Scientist: The target is a dioxygenase from Pseudomonadaceae.

Target sequence: MADFESICGYHAHVYFMTSEQEQTAQWIRSQIAERYPDVRIGRWHERPVGPHSQPMYQLAFSVADMPSVLPWLMCNQRGLSILIHPETRDAYREHAEYAAWLGTPLPLNLGALPRTTS

Starting minibinder: NSWKGKKYSPEALIMLGILEVKKKFPDKPVQIVLPLVKPTNESQKILYALYKIDDKLFAIEYENGKAGEIKEVQ

Predicted starting complex, target first:
């Protein structure tokens, strides 16, 4: 289990499938960009990539931004699924063990993630 | 548990709650449910974090920035 003090940041993945969900995801993306300029906003992936079973984009933010970004996402997720996980040295455990969901959990392809030697 | 006895922001305590729930239910996805109860006593702050696992709800009470035990609620 990760030591909470070793967490260097957080990722949120905003998923969408339908046209309505896509519009909502675009709105969230634009609001995050405007409100939280230090959040790194990843590429818009129209097809599943890595462990992600649906189209999505990533938000990457610091430990310092967590108290602002997380409540905003909780209040504005509007029926979308959003994966939240810490950023550590173990991508597999981040998604398998340390992750939680806003909205409905989605399946993840954990086999697509690199593994540590342990 | 390196987090026990330390003070954290309310949002960080929610993430700590995820770690504690995952220790007890390691193979199940966890949803974060918004805190249900805001403090009614301004001299003492209790923040509840609520998590959904399958069709069941679990609560972790927070008092003075310290997490309590995980309990199923119904």

Colleague: The effect of each sequence change is inferred from modelling, so structures and outcomes alike are computed, not measured.

Scientist: In L16I/K22H, binder Leu16 starts against target Phe4, while Lys22 touches target Glu97 and hydrogen-bonds to the Ala96 backbone. Is this variant predicted to be the better binder?

Colleague: Yes, and it becomes the parent sequence. Ile16 keeps Phe4, while His22 keeps Glu97 and bonds to the target's Ala99 backbone instead. The compact polar ring may suit that loop, but either replacement could be responsible.

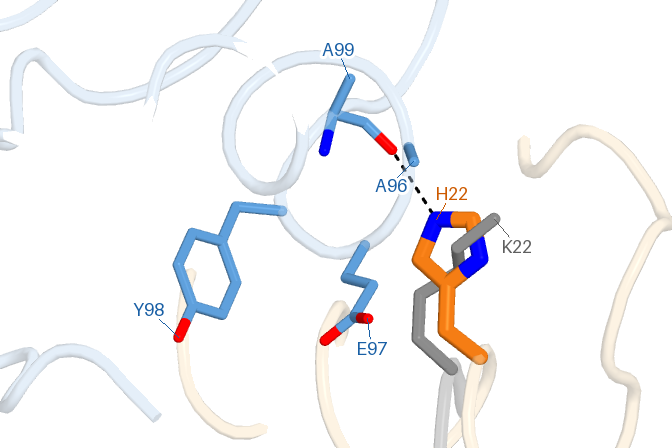
K22H beside target Ala96 to Ala99, with the old side chain gray, the new one orange and target residues blue. The close-ups each come from a single predicted structure, whose polar contacts are dashed; a bond that most other predictions lack is treated as absent in the text.

Scientist: M15D/I16Y/H22T changes both those positions, plus binder Met15, which lies against target Tyr10, Pro86 and Tyr98. Does it improve recognition?

Colleague: No, predicted recognition worsens sharply, and no reliable complex emerges. Burying aspartate among those rings is probably costly, though the other replacements may contribute.

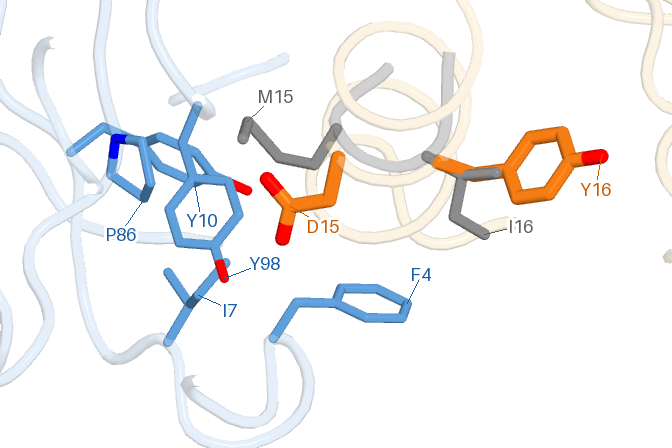
M15D and I16Y, overlaid on the parent's pose, near target Phe4, Tyr10, Pro86 and Tyr98.

Scientist: Take W3F/I14E. Binder Trp3 has no lasting target contact, and Ile14 only grazes target Leu70. Good idea or bad for binding?

Colleague: Bad; predicted binding collapses, leaving the placement uncertain. Such sparse contacts don't explain it. These hydrophobic residues may support the binder's own fold.

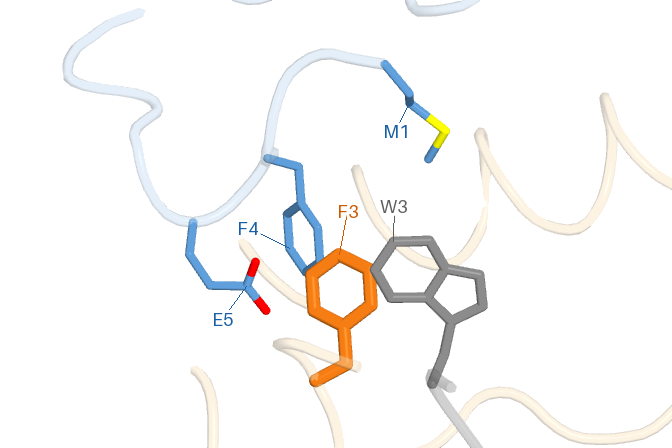
W3F, overlaid on the parent's pose, near target Met1, Phe4 and Glu5.

Scientist: In the binder's first helix, Glu11 touches target Tyr10, Val63 and Met66, Ala12 touches Phe4, and Ile18 touches Tyr98 and Ala100. Is E11D/A12E/I18L predicted to bind better?

Colleague: No, worse, with no dependable pose. Aspartate may lack glutamate's reach and leucine branches differently from isoleucine, but the effects can't be separated.

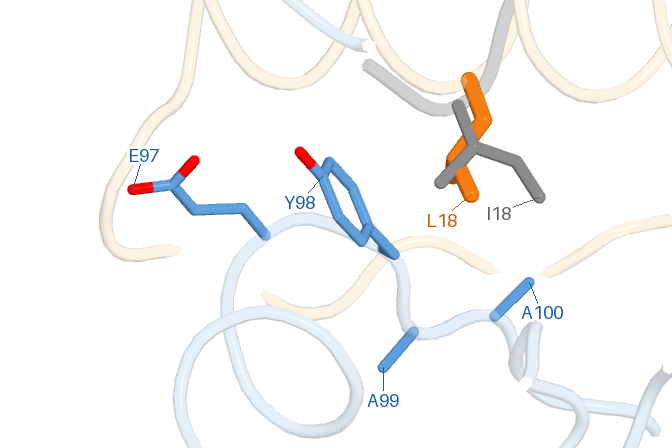
I18L beside target Glu97, Tyr98, Ala99 and Ala100.

Scientist: E11G/M15I replaces binder Glu11 again, along with Met15 on target Tyr10, Pro86 and Tyr98. Does recognition improve?

Colleague: No, it is predicted to worsen. Gly11's backbone hydrogen-bonds to target Tyr10, and Ile15 touches Phe4, Tyr10 and Pro86, but binder His22 loses its bond to target Ala99. Glycine gives up side-chain packing and may loosen the helix.

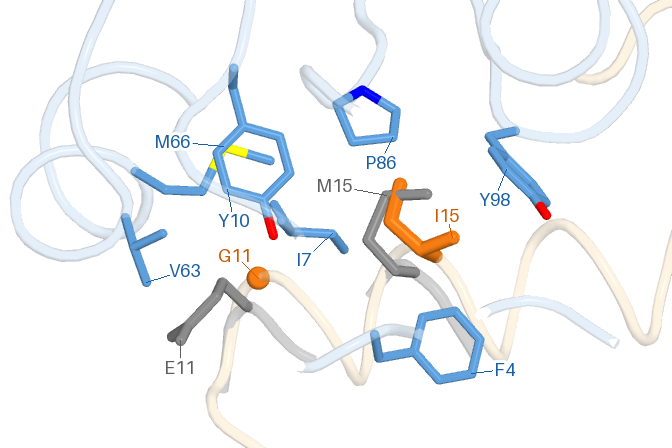
E11G and M15I near target Phe4, Tyr10, Val63, Met66, Pro86 and Tyr98.

Scientist: What about A12E/L19P, where binder Ala12 meets target Phe4 and Leu19 meets Tyr98? Good idea or bad?

Colleague: Good; predicted affinity rises, and this is the new parent sequence. Glu12 touches target Phe4 and Met66, Pro19 keeps Tyr98, and binder Glu11 gains target Pro67 and Pro71. Proline usually disrupts helices, but here it may reseat this one while its ring packs against tyrosine. Neither replacement earns sole credit.

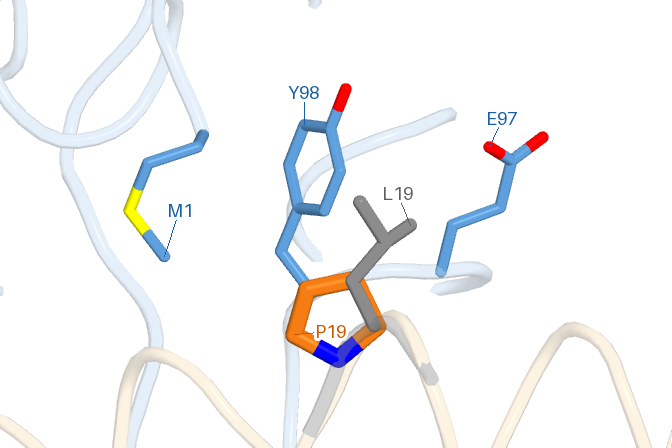
L19P near target Met1, Glu97 and Tyr98.

Scientist: N1Q/Y48I/Y62F alters the binder's first residue and two strand positions, none in steady contact with the target. Is it predicted to be better?

Colleague: Yes, so it takes over as the parent sequence. The new residues also stay off the target, while binder Ser9 gains target Pro67 and binder Ile32 gains target Leu70. Other contacts lapse, so any benefit is presumably indirect, perhaps through internal packing.

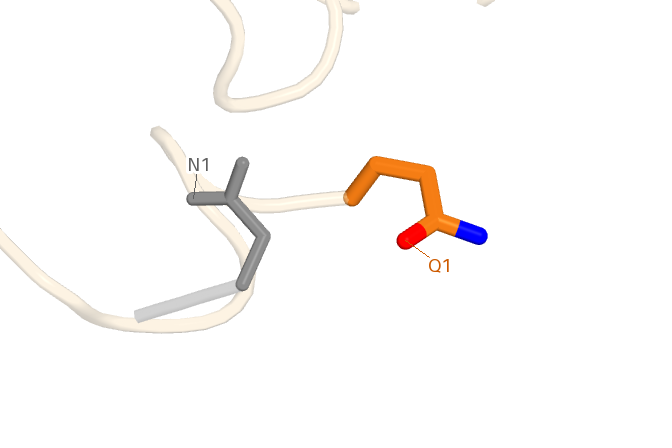
N1Q, with the old binder overlaid on the new pose and no target residue near enough to draw.

Scientist: Binder Ser9 now touches target Pro67, Ile16 touches Phe4, and His22 engages Glu97 and Ala99. Does S9I/I16V/H22L improve recognition?

Colleague: No, predicted recognition is far worse. The binder shifts, Ile9 and Val16 make no stable contact, and binder Glu11 leaves target Pro67, Leu70 and Pro71. Leu22 keeps Glu97, but its side chain cannot hydrogen-bond, which likely contributes.

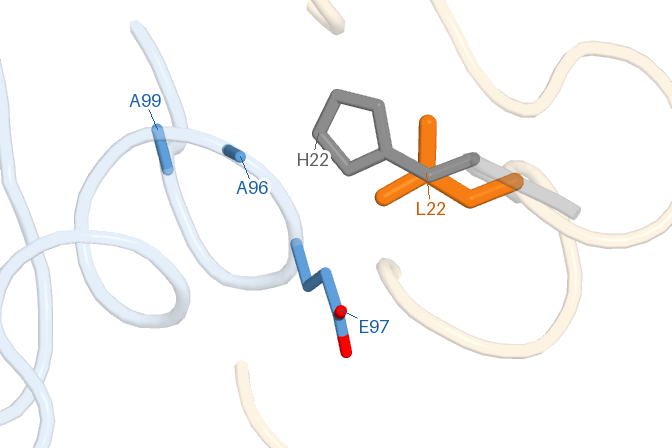
H22L beside target Ala96, Glu97 and Ala99.

Scientist: I16L/H22K restores the original residues where binder Ile16 meets target Phe4 and His22 meets Glu97 and Ala99. Good idea or bad?

Colleague: Neither, really. Predicted binding holds steady, and the parent sequence stays. Leu16 touches target Met1 and Phe4, while Lys22 keeps Glu97 and bonds to the Ala96 backbone again. Either hydrogen-bond donor seems to serve, so the earlier gain apparently depends on the surrounding sequence.

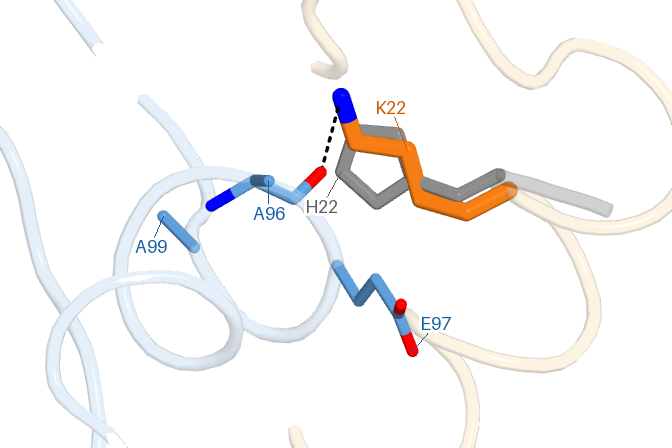
H22K beside target Ala96, Glu97 and Ala99.

Scientist: In I18V/E20K, binder Ile18 rests on target Tyr98 and Ala100, and Glu20 has no regular partner. Is this predicted to be the better binder?

Colleague: Yes, and it becomes the parent sequence. Val18 keeps both contacts, Lys20 stays clear of the target, and binder Ile32 gains target Ala100. The smaller valine may fit more snugly, or the charge reversal may help indirectly.

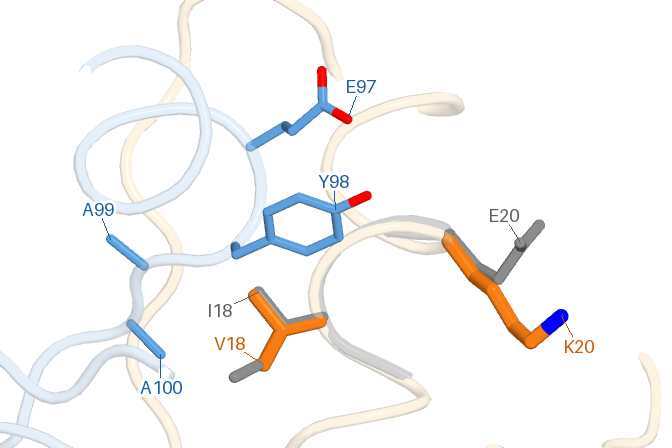
I18V and E20K near target Glu97, Tyr98, Ala99 and Ala100.

Scientist: Binder Glu11 now lies against target Met66, Pro67, Leu70 and Pro71, and binder Pro29 against target Pro105. Does E11L/P29E improve recognition?

Colleague: No, predicted recognition falls steeply, without a trustworthy pose. Leucine looks suited to that hydrophobic patch, but glutamate may offer both packing and a tip that can face water. Losing the rigid Pro29 could equally be the cause.

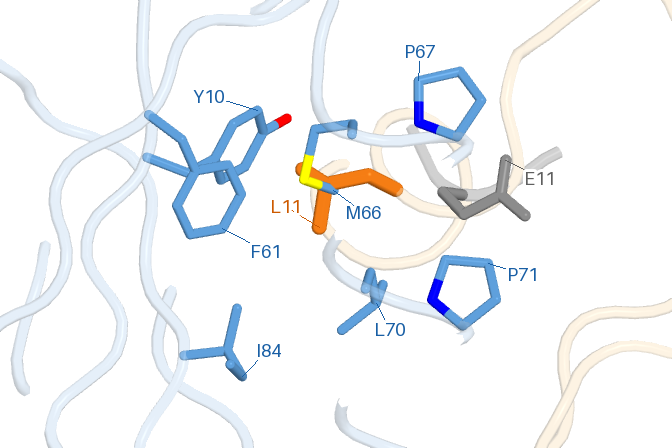
E11L, overlaid on the parent's pose, near target Met66, Pro67, Leu70 and Pro71.

Scientist: And Y8K/M15L? Binder Tyr8 just brushes target Phe4 and Glu5, while Met15 contacts Tyr10 and Ile84. Good idea or bad?

Colleague: Neither; predicted binding is about level, so we keep the parent sequence. Lys8 has no consistent contact, and Leu15 touches target Tyr10, Met66 and Leu70. Leucine seems an adequate hydrophobic substitute, although binder His22 loses its bond to target Ala99.

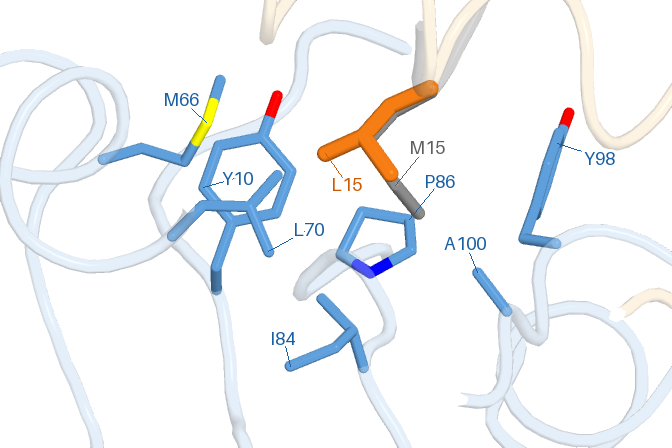
M15L among target Tyr10, Met66, Leu70 and Ile84.

Scientist: I16L/P29F changes the binder residues touching target Phe4 and Pro105, respectively. Is it predicted to bind better?

Colleague: No, far worse, and the binder can't be placed reliably. Leu16 is tolerated in earlier designs, so suspicion falls on replacing Pro29, which may shape the loop leading into the binder's first strand.

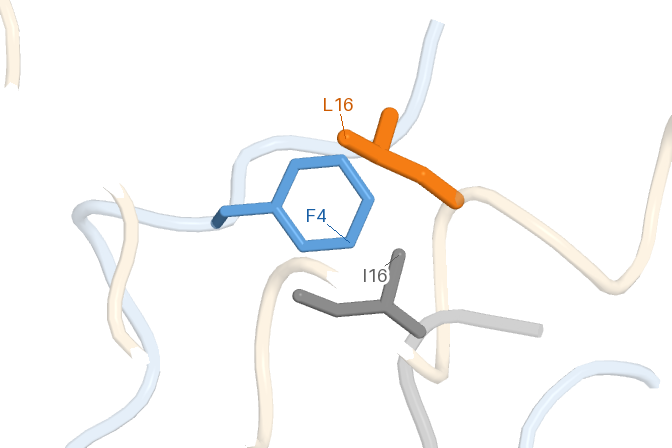
I16L beside target Phe4.

Scientist: I16L/V21I pairs the same replacement at target Phe4 with one at binder Val21, which has no steady target contact. Does recognition improve?

Colleague: No, predicted recognition is essentially unaffected, and the parent sequence stands. Leu16 keeps Phe4, and Ile21 stays off the target. Either leucine or isoleucine seems able to cover that ring, which strengthens the case against P29F.

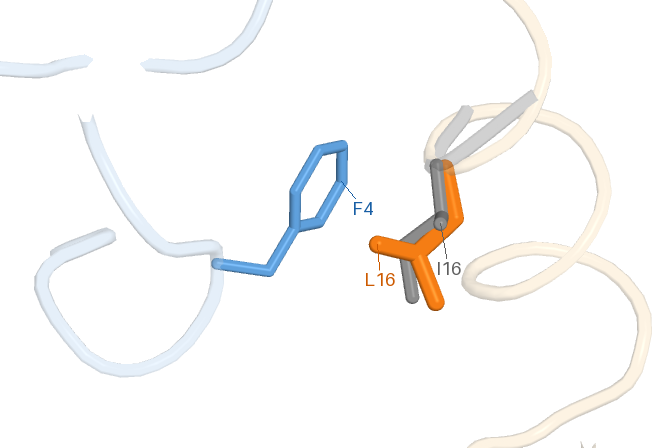
I16L next to target Phe4.

Scientist: Binder Ile32 contacts target Leu70, Ala100 and Leu102 and pairs its backbone with Trp101. Binder Leu34 touches target Met74 and Cys75. Is I32S/L34I a good idea or bad?

Colleague: Bad; predicted binding drops heavily, with no convincing complex. Serine probably leaves the hydrophobic patch beside the paired strands unfilled, though isoleucine's branching at 34 may also matter.

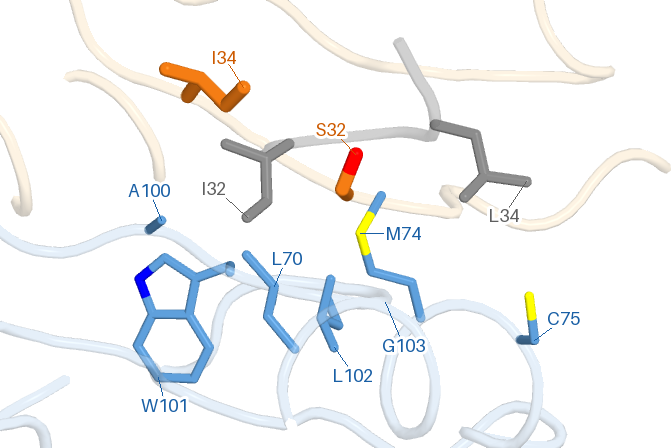
I32S and L34I near target Leu70, Met74, Cys75, Ala100, Trp101 and Leu102.

Scientist: In H22L/V30R, binder His22 engages target Glu97 and Ala99, and Val30 makes a backbone hydrogen bond with Trp101. Is this predicted to be better?

Colleague: No, much worse, and the pose is unresolved. Leucine again removes a hydrogen-bond donor, and arginine may support the pairing strand less well than valine.

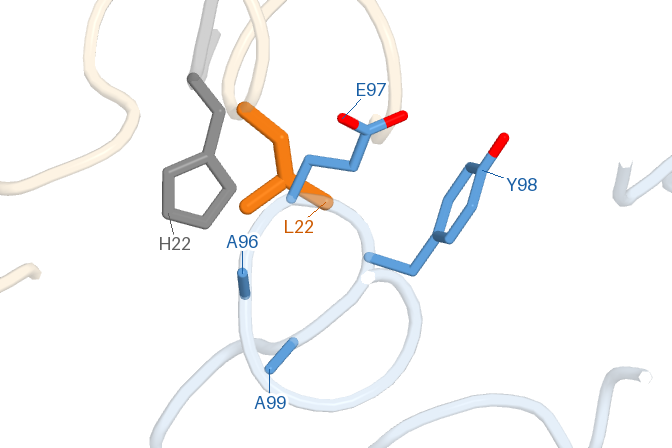
H22L, overlaid on the parent's pose, beside target Ala96 to Ala99.

Scientist: Binder Glu12 touches target Val63, Val18 touches Tyr98 and Ala100, and Pro29 touches Pro105. Does E12K/V18R/P29W improve recognition?

Colleague: No, predicted recognition deteriorates badly, with no credible placement. Arginine is probably too long and charged for valine's site, and Pro29 is lost again. The charge reversal at 12 can't be judged separately.

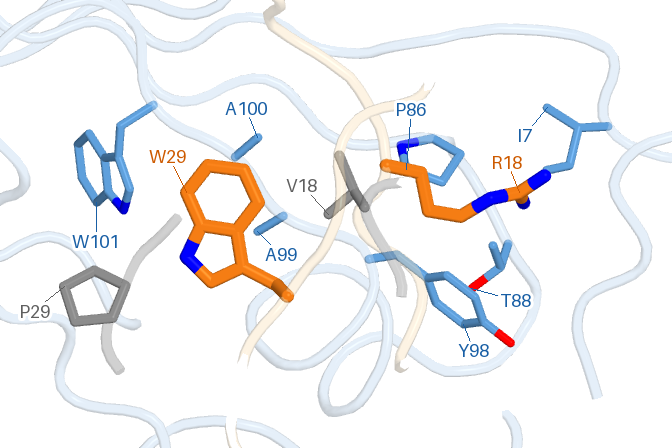
V18R and P29W, overlaid on the parent's pose, near target Tyr98, Ala100 and Trp101.

Scientist: Binder Lys4 skims target Glu5, Pro19 contacts Phe4 and Tyr98, and Gln31 touches Pro105 and bonds to the Gly103 backbone. Is K4L/P19E/Q31R a good idea or bad?

Colleague: Bad; predicted affinity plunges, and no firm pose appears. Glutamate would put charge against aromatic rings, and arginine may not reproduce glutamine's hydrogen bond.

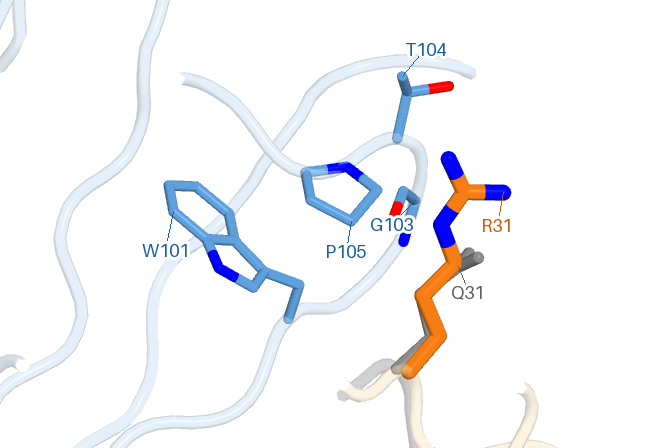
Q31R, overlaid on the parent's pose, near target Trp101, Gly103, Thr104 and Pro105.

Scientist: V18I/P19L/H22R changes binder Val18 on target Tyr98 and Ala100, Pro19 on Phe4 and Tyr98, and His22 on Glu97 and Ala99. Is it predicted to be the better binder?

Colleague: No, far worse, with the binder's position uncertain. Ile18 and Leu19 both occur in earlier, well-defined complexes, so arginine may fit poorly, or the larger residues together may crowd this site.

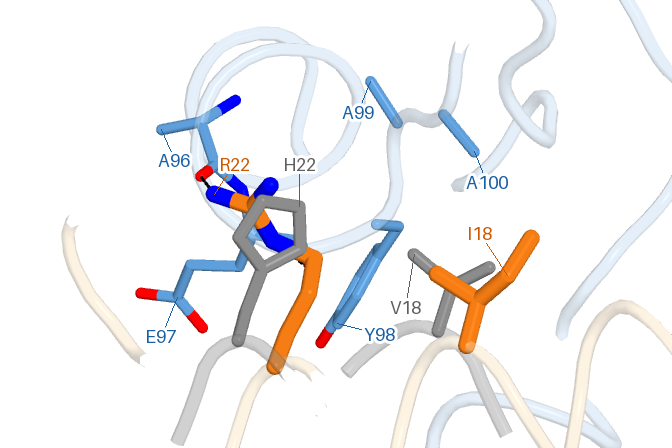
V18I and H22R beside target Ala96 to Ala100.

Scientist: Which design comes out best overall?

Colleague: The parent sequence carrying N1Q/A12E/L16I/I18V/L19P/E20K/K22H/Y48I/Y62F. It is predicted to bind far better than the start, with a confidently modelled interface.

Final sequence: QSWKGKKYSPEELIMIGVPKVHKKFPDKPVQIVLPLVKPTNESQKILIALYKIDDKLFAIEFENGKAGEIKEVQ

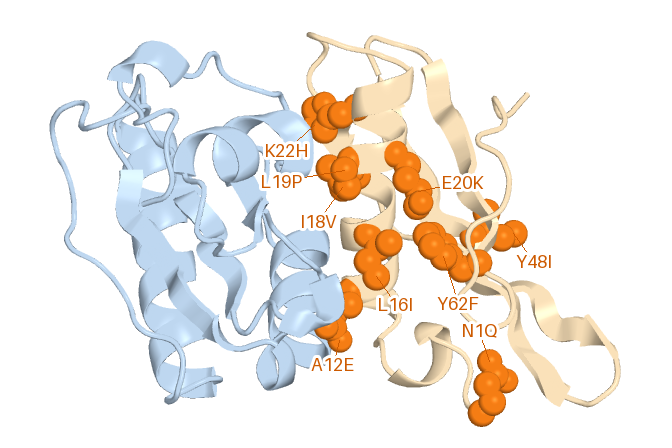
The final complex, with the target pale blue, the binder pale orange and side chains that differ from the start as orange spheres.

Scientist: What does this target want from a binder?

Colleague: The predictions favor a largely hydrophobic helix face beside a strand that pairs with the target. On the helix, they favor methionine or leucine at 15 against target Tyr10, isoleucine or leucine at 16 against Phe4, and compact Val18 and Pro19 against Tyr98. Binder Glu11 covers the target helix from Met66 to Pro71, and Glu12 reaches Val63. Position 22 suits histidine or lysine, which can hydrogen-bond to the target's backbone near Glu97.

Along the strand, the predictions favor keeping binder Val30 and Ile32 paired with target Trp101, and Gln31 bonded to Gly103. Hydrophobic Ile32 and Leu34 cover target Leu70, Leu102 and Met74, and binder Pro29 meets target Pro105.

They argue against charge at binder positions 14, 15, 18 or 19, leucine at 22, serine at 32, and replacing Glu11 or Pro29. Every variant combines replacements, so these preferences for individual positions remain inferences.